Recognition of a MoaD family protein by a designed minibinder

The target is a MoaD family protein from Syntrophomonadaceae.

Target sequence: MKVLFFATLRKVTGCTETEVHGPADLEGVLRELGARYGSAFKEKVFPDGQLSRDVMVMINGHAVEHLGGSKAVVNEDDTIAIFPRLAGG

Starting binder sequence: DNNSISLSKIKRLLEKYQKKEGLKPLKKETKILALAYIADLADDYGLSESMVEKIIKEIFRVYKNNGYKISFQDIIRIVRKFKKKASQ

Computed backbone of the complex, before any changes:
């Protein structure tokens, strides 16, 4: 699956997009990304193992809040977008 | 960064165009994605208000032509087209 980073998250990860393969839910994707990008990513996105309320995550254009949050099902064809709620400012 | 059009301005331009043309609003999540992508592109390339308006018009053109449906992938394709132009 493809993962897109926006705004300040692009600086945290050093990229605008990456790929993650294998996880079946968002939590698995976020753990993989945390392992890749370290504490700066975890603090902004996944503090204390919980999805931050200061970020938004969408799977195929649908906010994960409507899909079970961190337990949202993901597929290999999915596009996941991650950005801070302060994306414009 | 100093001359970048703000997210607030981009949102106003999008909403103004939608209303002026009598178009159905984008779904909430689609609008958020479009605004974030346009803002990042404007930040990266210093886009003029005129260029931002062109991107907005293209998004709504595709939206209307598809019977008021536009996919996540359509937004990505549109913005990448304008990224290519801006990088030349």
């Amino acid at each position: 699956m493809k993962v897109l980073f926006f705004a300040t998250l692009r600086k945290v990860t050093g990229c605008t997009e990456t790929e993650v393969h294998g996880p079946a839910d968002l939590e698995g994707v976020l753990r993989e990304l945390g392992a890749r990008y370290g504490s700066a990513f975890k603090e902004k996105v996944f503090p204390d193992g919980q999805l931050s309320r200061d970020v938004m995550v969408m799977i195929n254009g649908h906010a994960v809040e409507h899909l079970g949050g961190s337990k949202a099902v993901v597929n290999e064809d999915d596009t996941i977008a991650i950005f801070p709620r302060l994306a414009g400012g | 960064d100093n001359n970048s059009i703000s997210l607030s301005k981009i949102k106003r331009l999008l909403e103004k165009y939608q209303k002026k043309e009598g178009l159905k609003p984008l779904k909430k999540e689609t609008k958020i994605l479009a605004l974030a992508y346009i803002a990042d592109l404007a930040d990266d390339y210093g886009l003029s208000e005129s260029m931002v308006e062109k991107i907005i018009k293209e998004i709504f053109r595709v939206y209307k032509n598809n019977g008021y449906k536009i996919s996540f992938q359509d937004i990505i394709r549109i913005v990448r087209k304008f990224k290519k132009k801006a990088s030349q």

Every structure and outcome described here is a computed prediction, not a laboratory measurement.

The first trial is L33->Y, and this variant is predicted to bind less strongly than the starting binder. L33, in binder helix 2, rests against target F6, but with tyrosine the binder cannot be placed reliably on the target. The larger ring and its hydroxyl may fit poorly in a space suited to leucine. The starting sequence remains the working design.

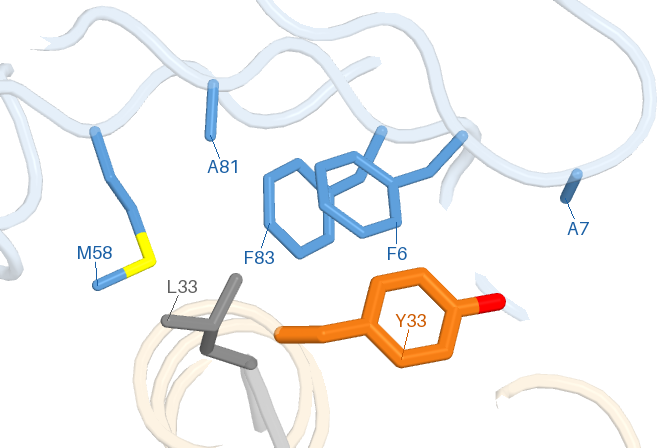
L33->Y is shown near target F6, M58 and F83, with the old side chain gray, the new one orange and target residues blue. Only one of the repeated predictions is pictured each time, with dashes for its possible hydrogen bonds; the description keeps to bonds found in a majority of the models.

The predicted effect of Q73->F is stronger binding. In binder helix 4, glutamine's hydrogen bond to target T79 gives way to a ring lying against target N60 and T79. Covering this surface apparently outweighs losing both that bond and the contacts of binder E29 with target A63 and binder I32 with target F83. F73 joins the working design.

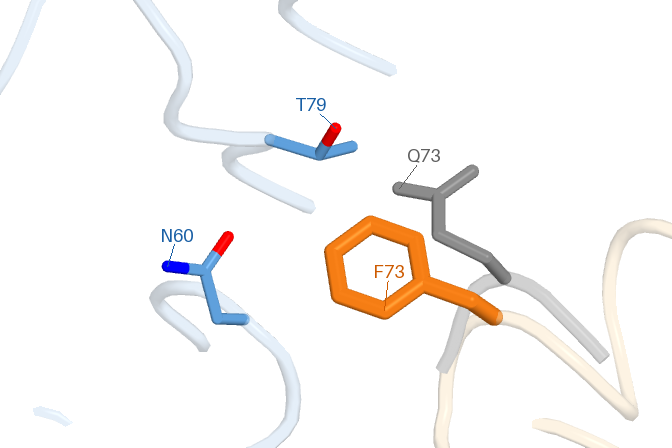
Q73->F is shown beside target N60 and T79.

Applied to this binder, L33->V is predicted to be detrimental to binding. In the working design, leucine touches target F6 and F83, whereas valine meets only target M58. The shorter, beta-branched side chain seems unable to reach the aromatic pair, and L33 stays.

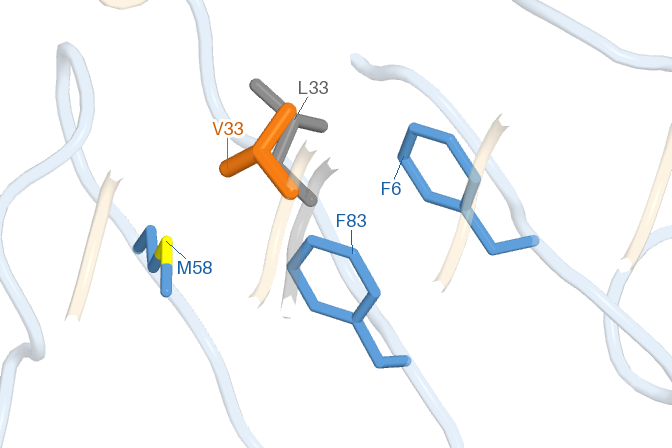
L33->V is shown with target F6, M58 and F83.

Relative to the working design, L33->M + F72->N is expected to make a far poorer binder. Beforehand, binder L33 meets target F6 and F83, and binder F72 covers target N60, G61, T79 and A81. The variant has no dependable bound arrangement. Trading a broad ring for a small polar amide is a plausible cause, but the methionine may contribute. Neither is kept.

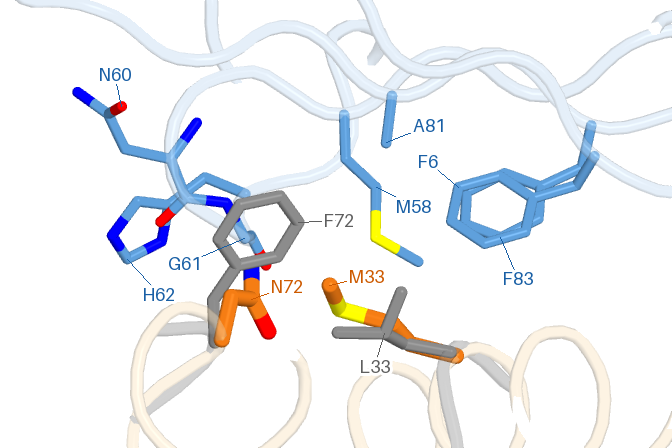
L33->M + F72->N is overlaid on the earlier complex, near target F6, N60, G61, A81 and F83.

With A36->S + Y37->A + F73->K, the modelled interaction is undermined. In binder helix 2, serine keeps the contacts of A36 with target F6 and F83, while alanine only grazes the F6 ring that Y37 leaned on. Lysine gives up the hold of F73 on target N60 and T79, and binder I32 loses target M58. Reduced nonpolar packing probably explains the decline, though the blame cannot be apportioned. All are discarded.

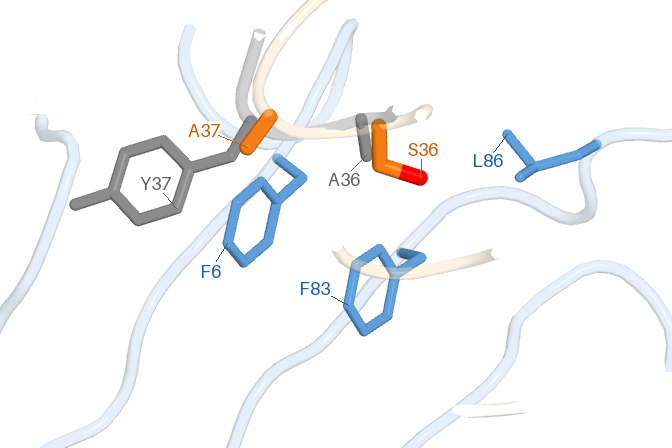
A36->S + Y37->A is shown with target F6, F83 and L86.

The Y37->I + D40->L variant is predicted to bind much less strongly. Both original helix 2 residues touch target F6, and D40 also forms a hydrogen bond to the target A7 backbone and a salt bridge with target R10. Leucine can make neither polar link, which may be why no trustworthy complex emerges. The working design is unchanged.

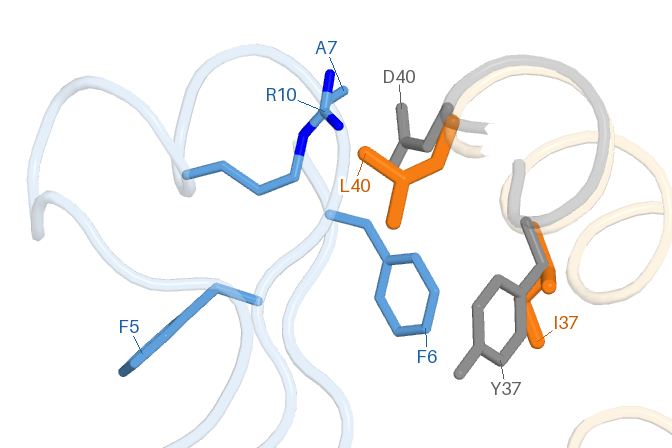
Y37->I + D40->L is overlaid on the earlier complex, beside target F6, A7 and R10.

The expected effect of Y37->V + F72->Y is far weaker binding. Binder Y37 had met target F6, and binder F72 the patch around target G61 and A81, but the variant's placement is too uncertain to assign contacts. An added hydroxyl could be hard to bury against such small residues, although the effect of valine is not separated from it. Both are dropped.

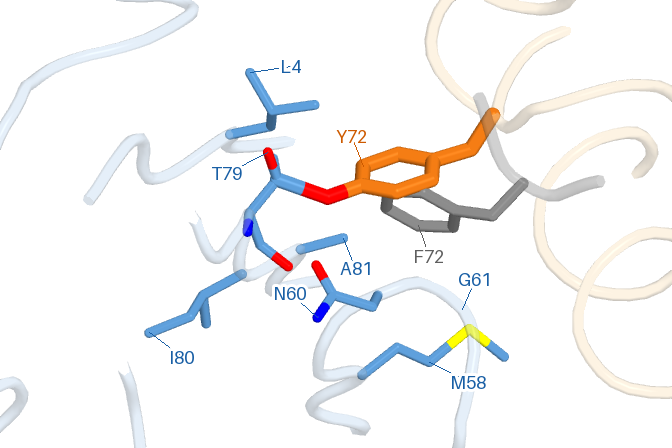
F72->Y is shown among target M58, N60, G61, T79 and A81.

Applied to the working design, L33->A + D74->Q is predicted to be highly detrimental to binding. Binder D74, in helix 4, has no lasting target contact, whereas binder L33 touches target F6 and F83. No clear binding mode is found for the variant. Cutting back leucine is the likelier cause, given the result with valine there, and the pair is set aside.

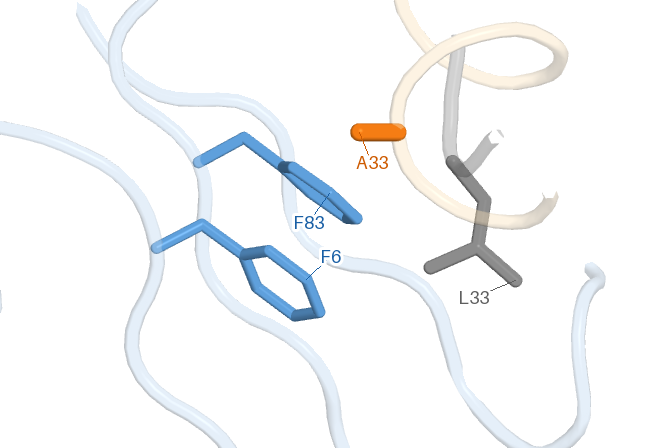
L33->A is shown beside target F6 and F83.

Relative to the working design, K11->R is expected to make an equivalent binder. This lysine in binder helix 1 brushes target G89, and arginine brushes target G88 and G89. Keeping the same charge at the fringe of the interface appears to matter little, so lysine stays.

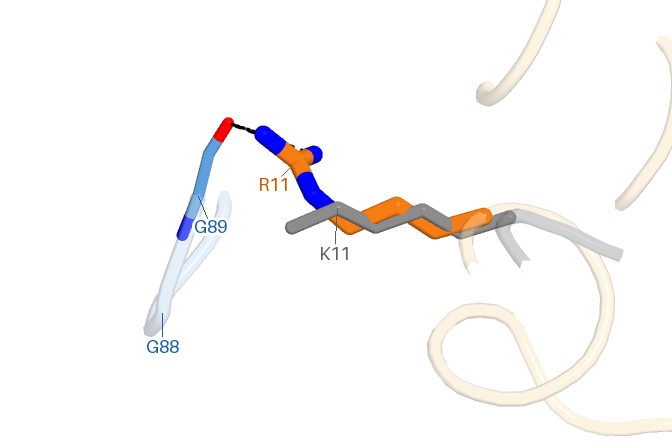
Binder K11->R is shown near target G88 and G89.

With Y37->F + D40->L, the predicted interaction is severely undermined. Phenylalanine preserves a ring that could meet target F6, yet the binder cannot be positioned with confidence. Both trials containing L40 fare badly, whether position 37 is aliphatic or aromatic. This suggests, without isolating it, that the polar links from binder D40 to target A7 and R10 matter. Neither substitution is retained.

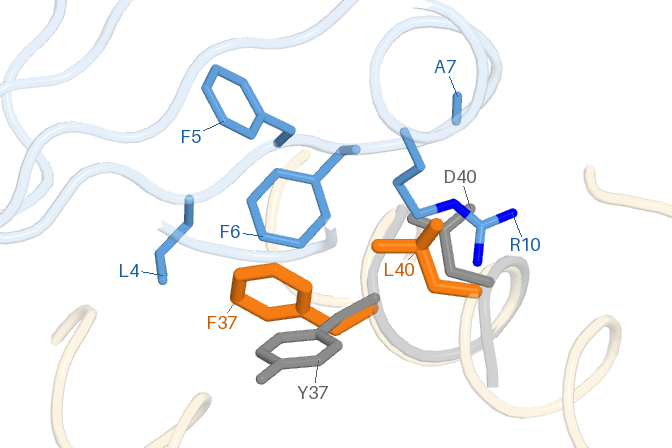
Y37->F + D40->L is overlaid on the earlier complex, near target F6, A7 and R10.

The K24->P + D43->E variant is predicted to bind more strongly. In binder helix 2, D43 scarcely reaches target R10, while glutamate, longer by a methylene group, forms a salt bridge with it. Binder I32 also regains target F83. Binder position 24 lies in a loop and makes no stable target contact before or after. The salt bridge is the most visible explanation, but proline might help by stiffening the loop. Both are carried forward.

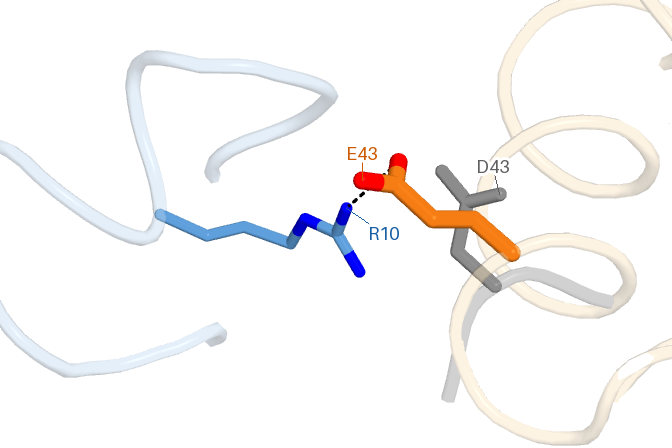
D43->E is shown beside target R10.

The computed effect of D1->S + F73->K is weaker binding. The binder's first residue has no persistent target contact in either form. At binder position 73, the ring rests on target N60 but lysine finds no partner, and binder I32 again loses target M58. The echo of the earlier K73 variant points to the missing ring, and both substitutions are rejected.

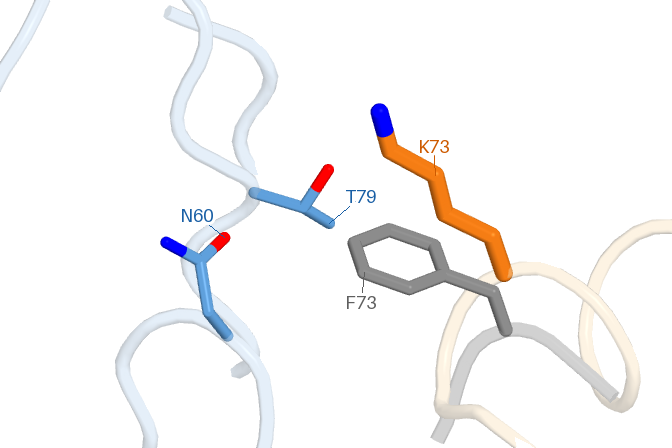
F73->K is shown with target N60 and T79.

Applied to this binder, D40->T + F72->K is predicted to be very detrimental to binding. Threonine lacks the charge that pairs binder D40 with target R10, and lysine brings a charge to where binder F72 covers target M58, N60, G61, T79 and A81. Either could explain why the variant has no well-defined position on the target. D40 and F72 remain.

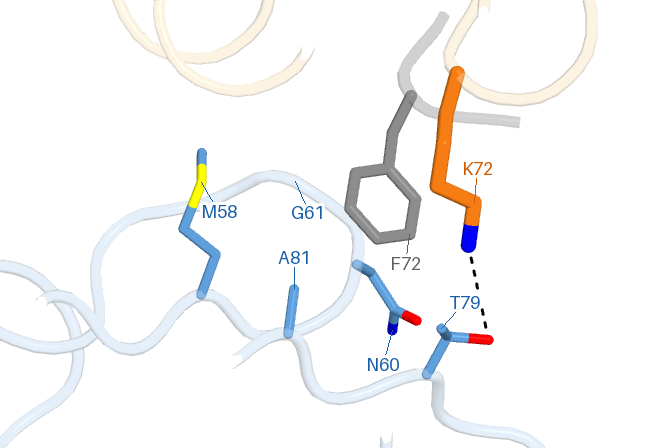
F72->K is shown among target M58, N60, G61, T79 and A81.

Relative to the working design, A36->F is expected to make a far better binder. Alanine in binder helix 2 touches target F6 and F83. Phenylalanine keeps those contacts and extends to target A7, P84 and L86, apparently filling a nonpolar hollow that a methyl group leaves largely empty. Since the substitution comes alone, the gain is its own, and F36 enters the working design.

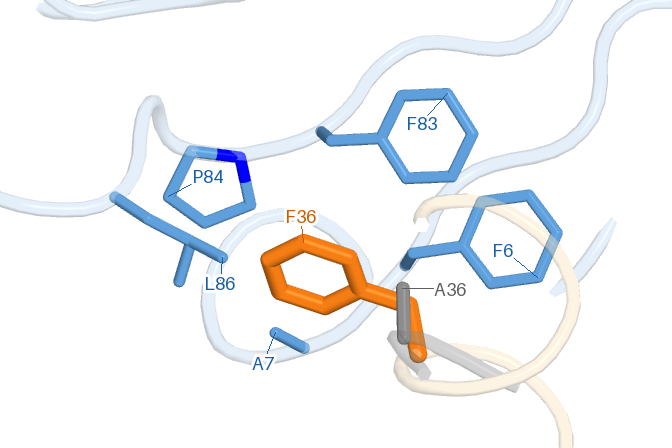
A36->F is shown among target F6, A7, F83, P84 and L86.

With E29->Q, the computed interaction is essentially undisturbed. This residue of binder helix 2 keeps target M58 and exchanges target G61 for A63, while binder E43 loses a salt bridge that it has by now formed with target K11. The similar results for acid and amide suggest that charge is unimportant at position 29. E29 stays.

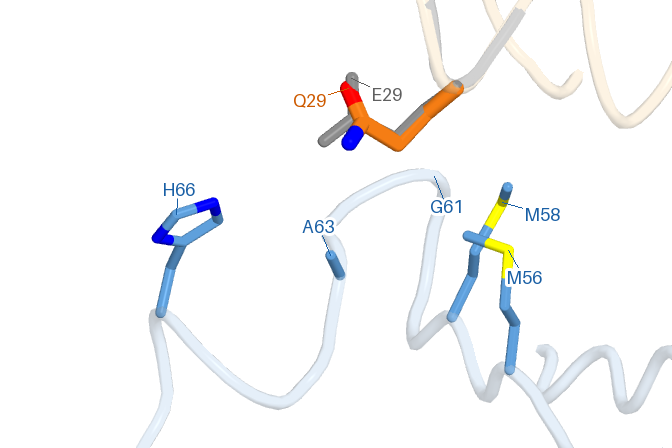
E29->Q is shown near target M58, G61 and A63.

The K31->T variant is expected to bind about as strongly as the working design. Although position 31 belongs to binder helix 2, neither side chain engages the target steadily, which presumably explains the indifference. K31 is retained.

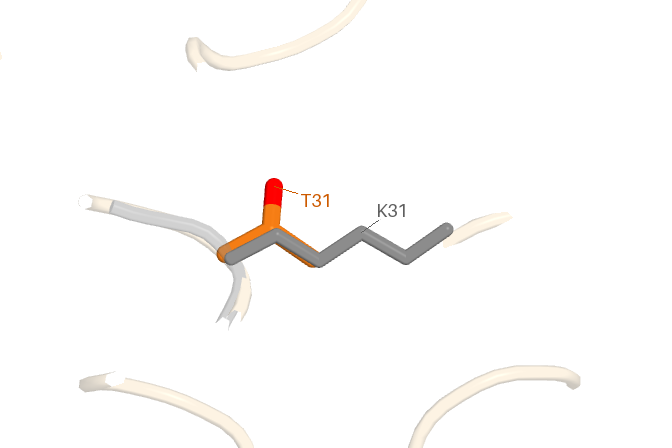
K31->T is shown with no target residue near enough to draw.

For L7->Y + Y37->G + I76->L, the predicted effect is stronger binding. In binder helix 1, tyrosine meets target L86 as leucine did, and in helix 4, leucine meets target L4 as isoleucine did. Glycine retains only a trace of the contact between Y37 and target F6. Binder D40 also loses F6, while binder E29 gains target A63. These contacts do not explain the improvement, but Y37 is evidently dispensable in this setting. All three substitutions are kept.

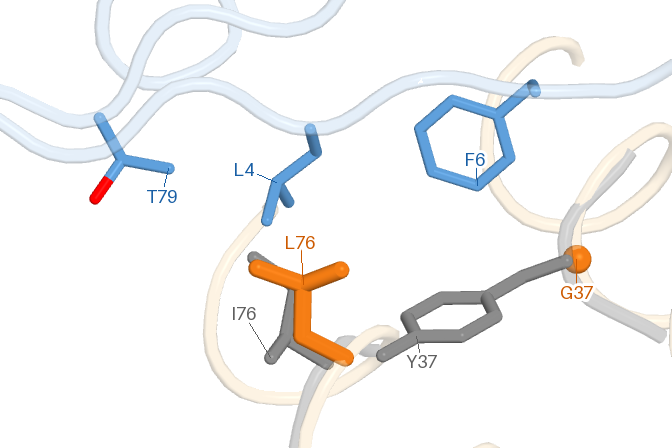
Y37->G + I76->L is shown with target L4, F6 and T79.

The best design overall carries L7->Y + K24->P + A36->F + Y37->G + D43->E + Q73->F + I76->L. Its interface is modelled with confidence, and it is predicted to bind far better than the starting binder.

Final binder sequence: DNNSISYSKIKRLLEKYQKKEGLPPLKKETKILALFGIADLAEDYGLSESMVEKIIKEIFRVYKNNGYKISFFDILRIVRKFKKKASQ

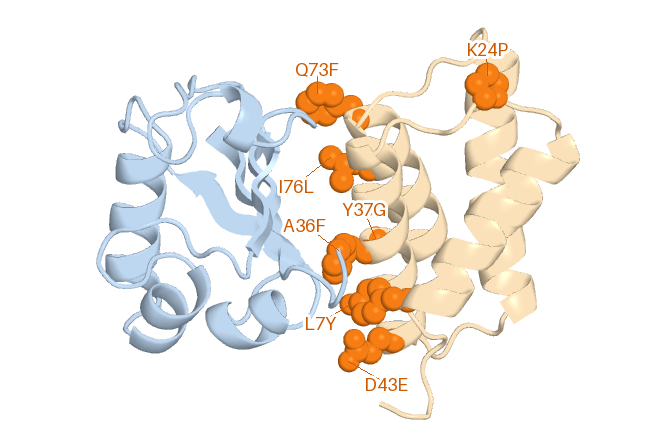
The whole final complex is shown with the target pale blue, the binder pale orange and the side chains that differ from the start as orange spheres.

Against this target, the predictions favor nonpolar packing from binder helices 2 and 4, bordered by salt bridges. In helix 2, they favor a large aromatic residue at position 36 and leucine at 33, both against target F6 and F83, with binder I32 alongside on target M56, M58 and F83. They also favor acidic residues at binder positions 40, 43 and 44 around target R10, with aspartate at 40 meeting the target A7 backbone and the longer glutamate at 43.

In helix 4, the preferred design has phenylalanines at 72 and 73 over the surface around target N60 and T79, and an aliphatic residue at 76 against target L4. Binder R80 pairs with target E17, although, like binder I32 and D44, it is never varied. Binder positions 11, 29 and 31 tolerate the substitutions tried, and position 37 can do without a ring. The predictions argue against shrinking L33 or replacing it with tyrosine. On the evidence of combined substitutions only, they also disfavor removing the acid at 40, adding polarity at 72 and placing lysine at 73.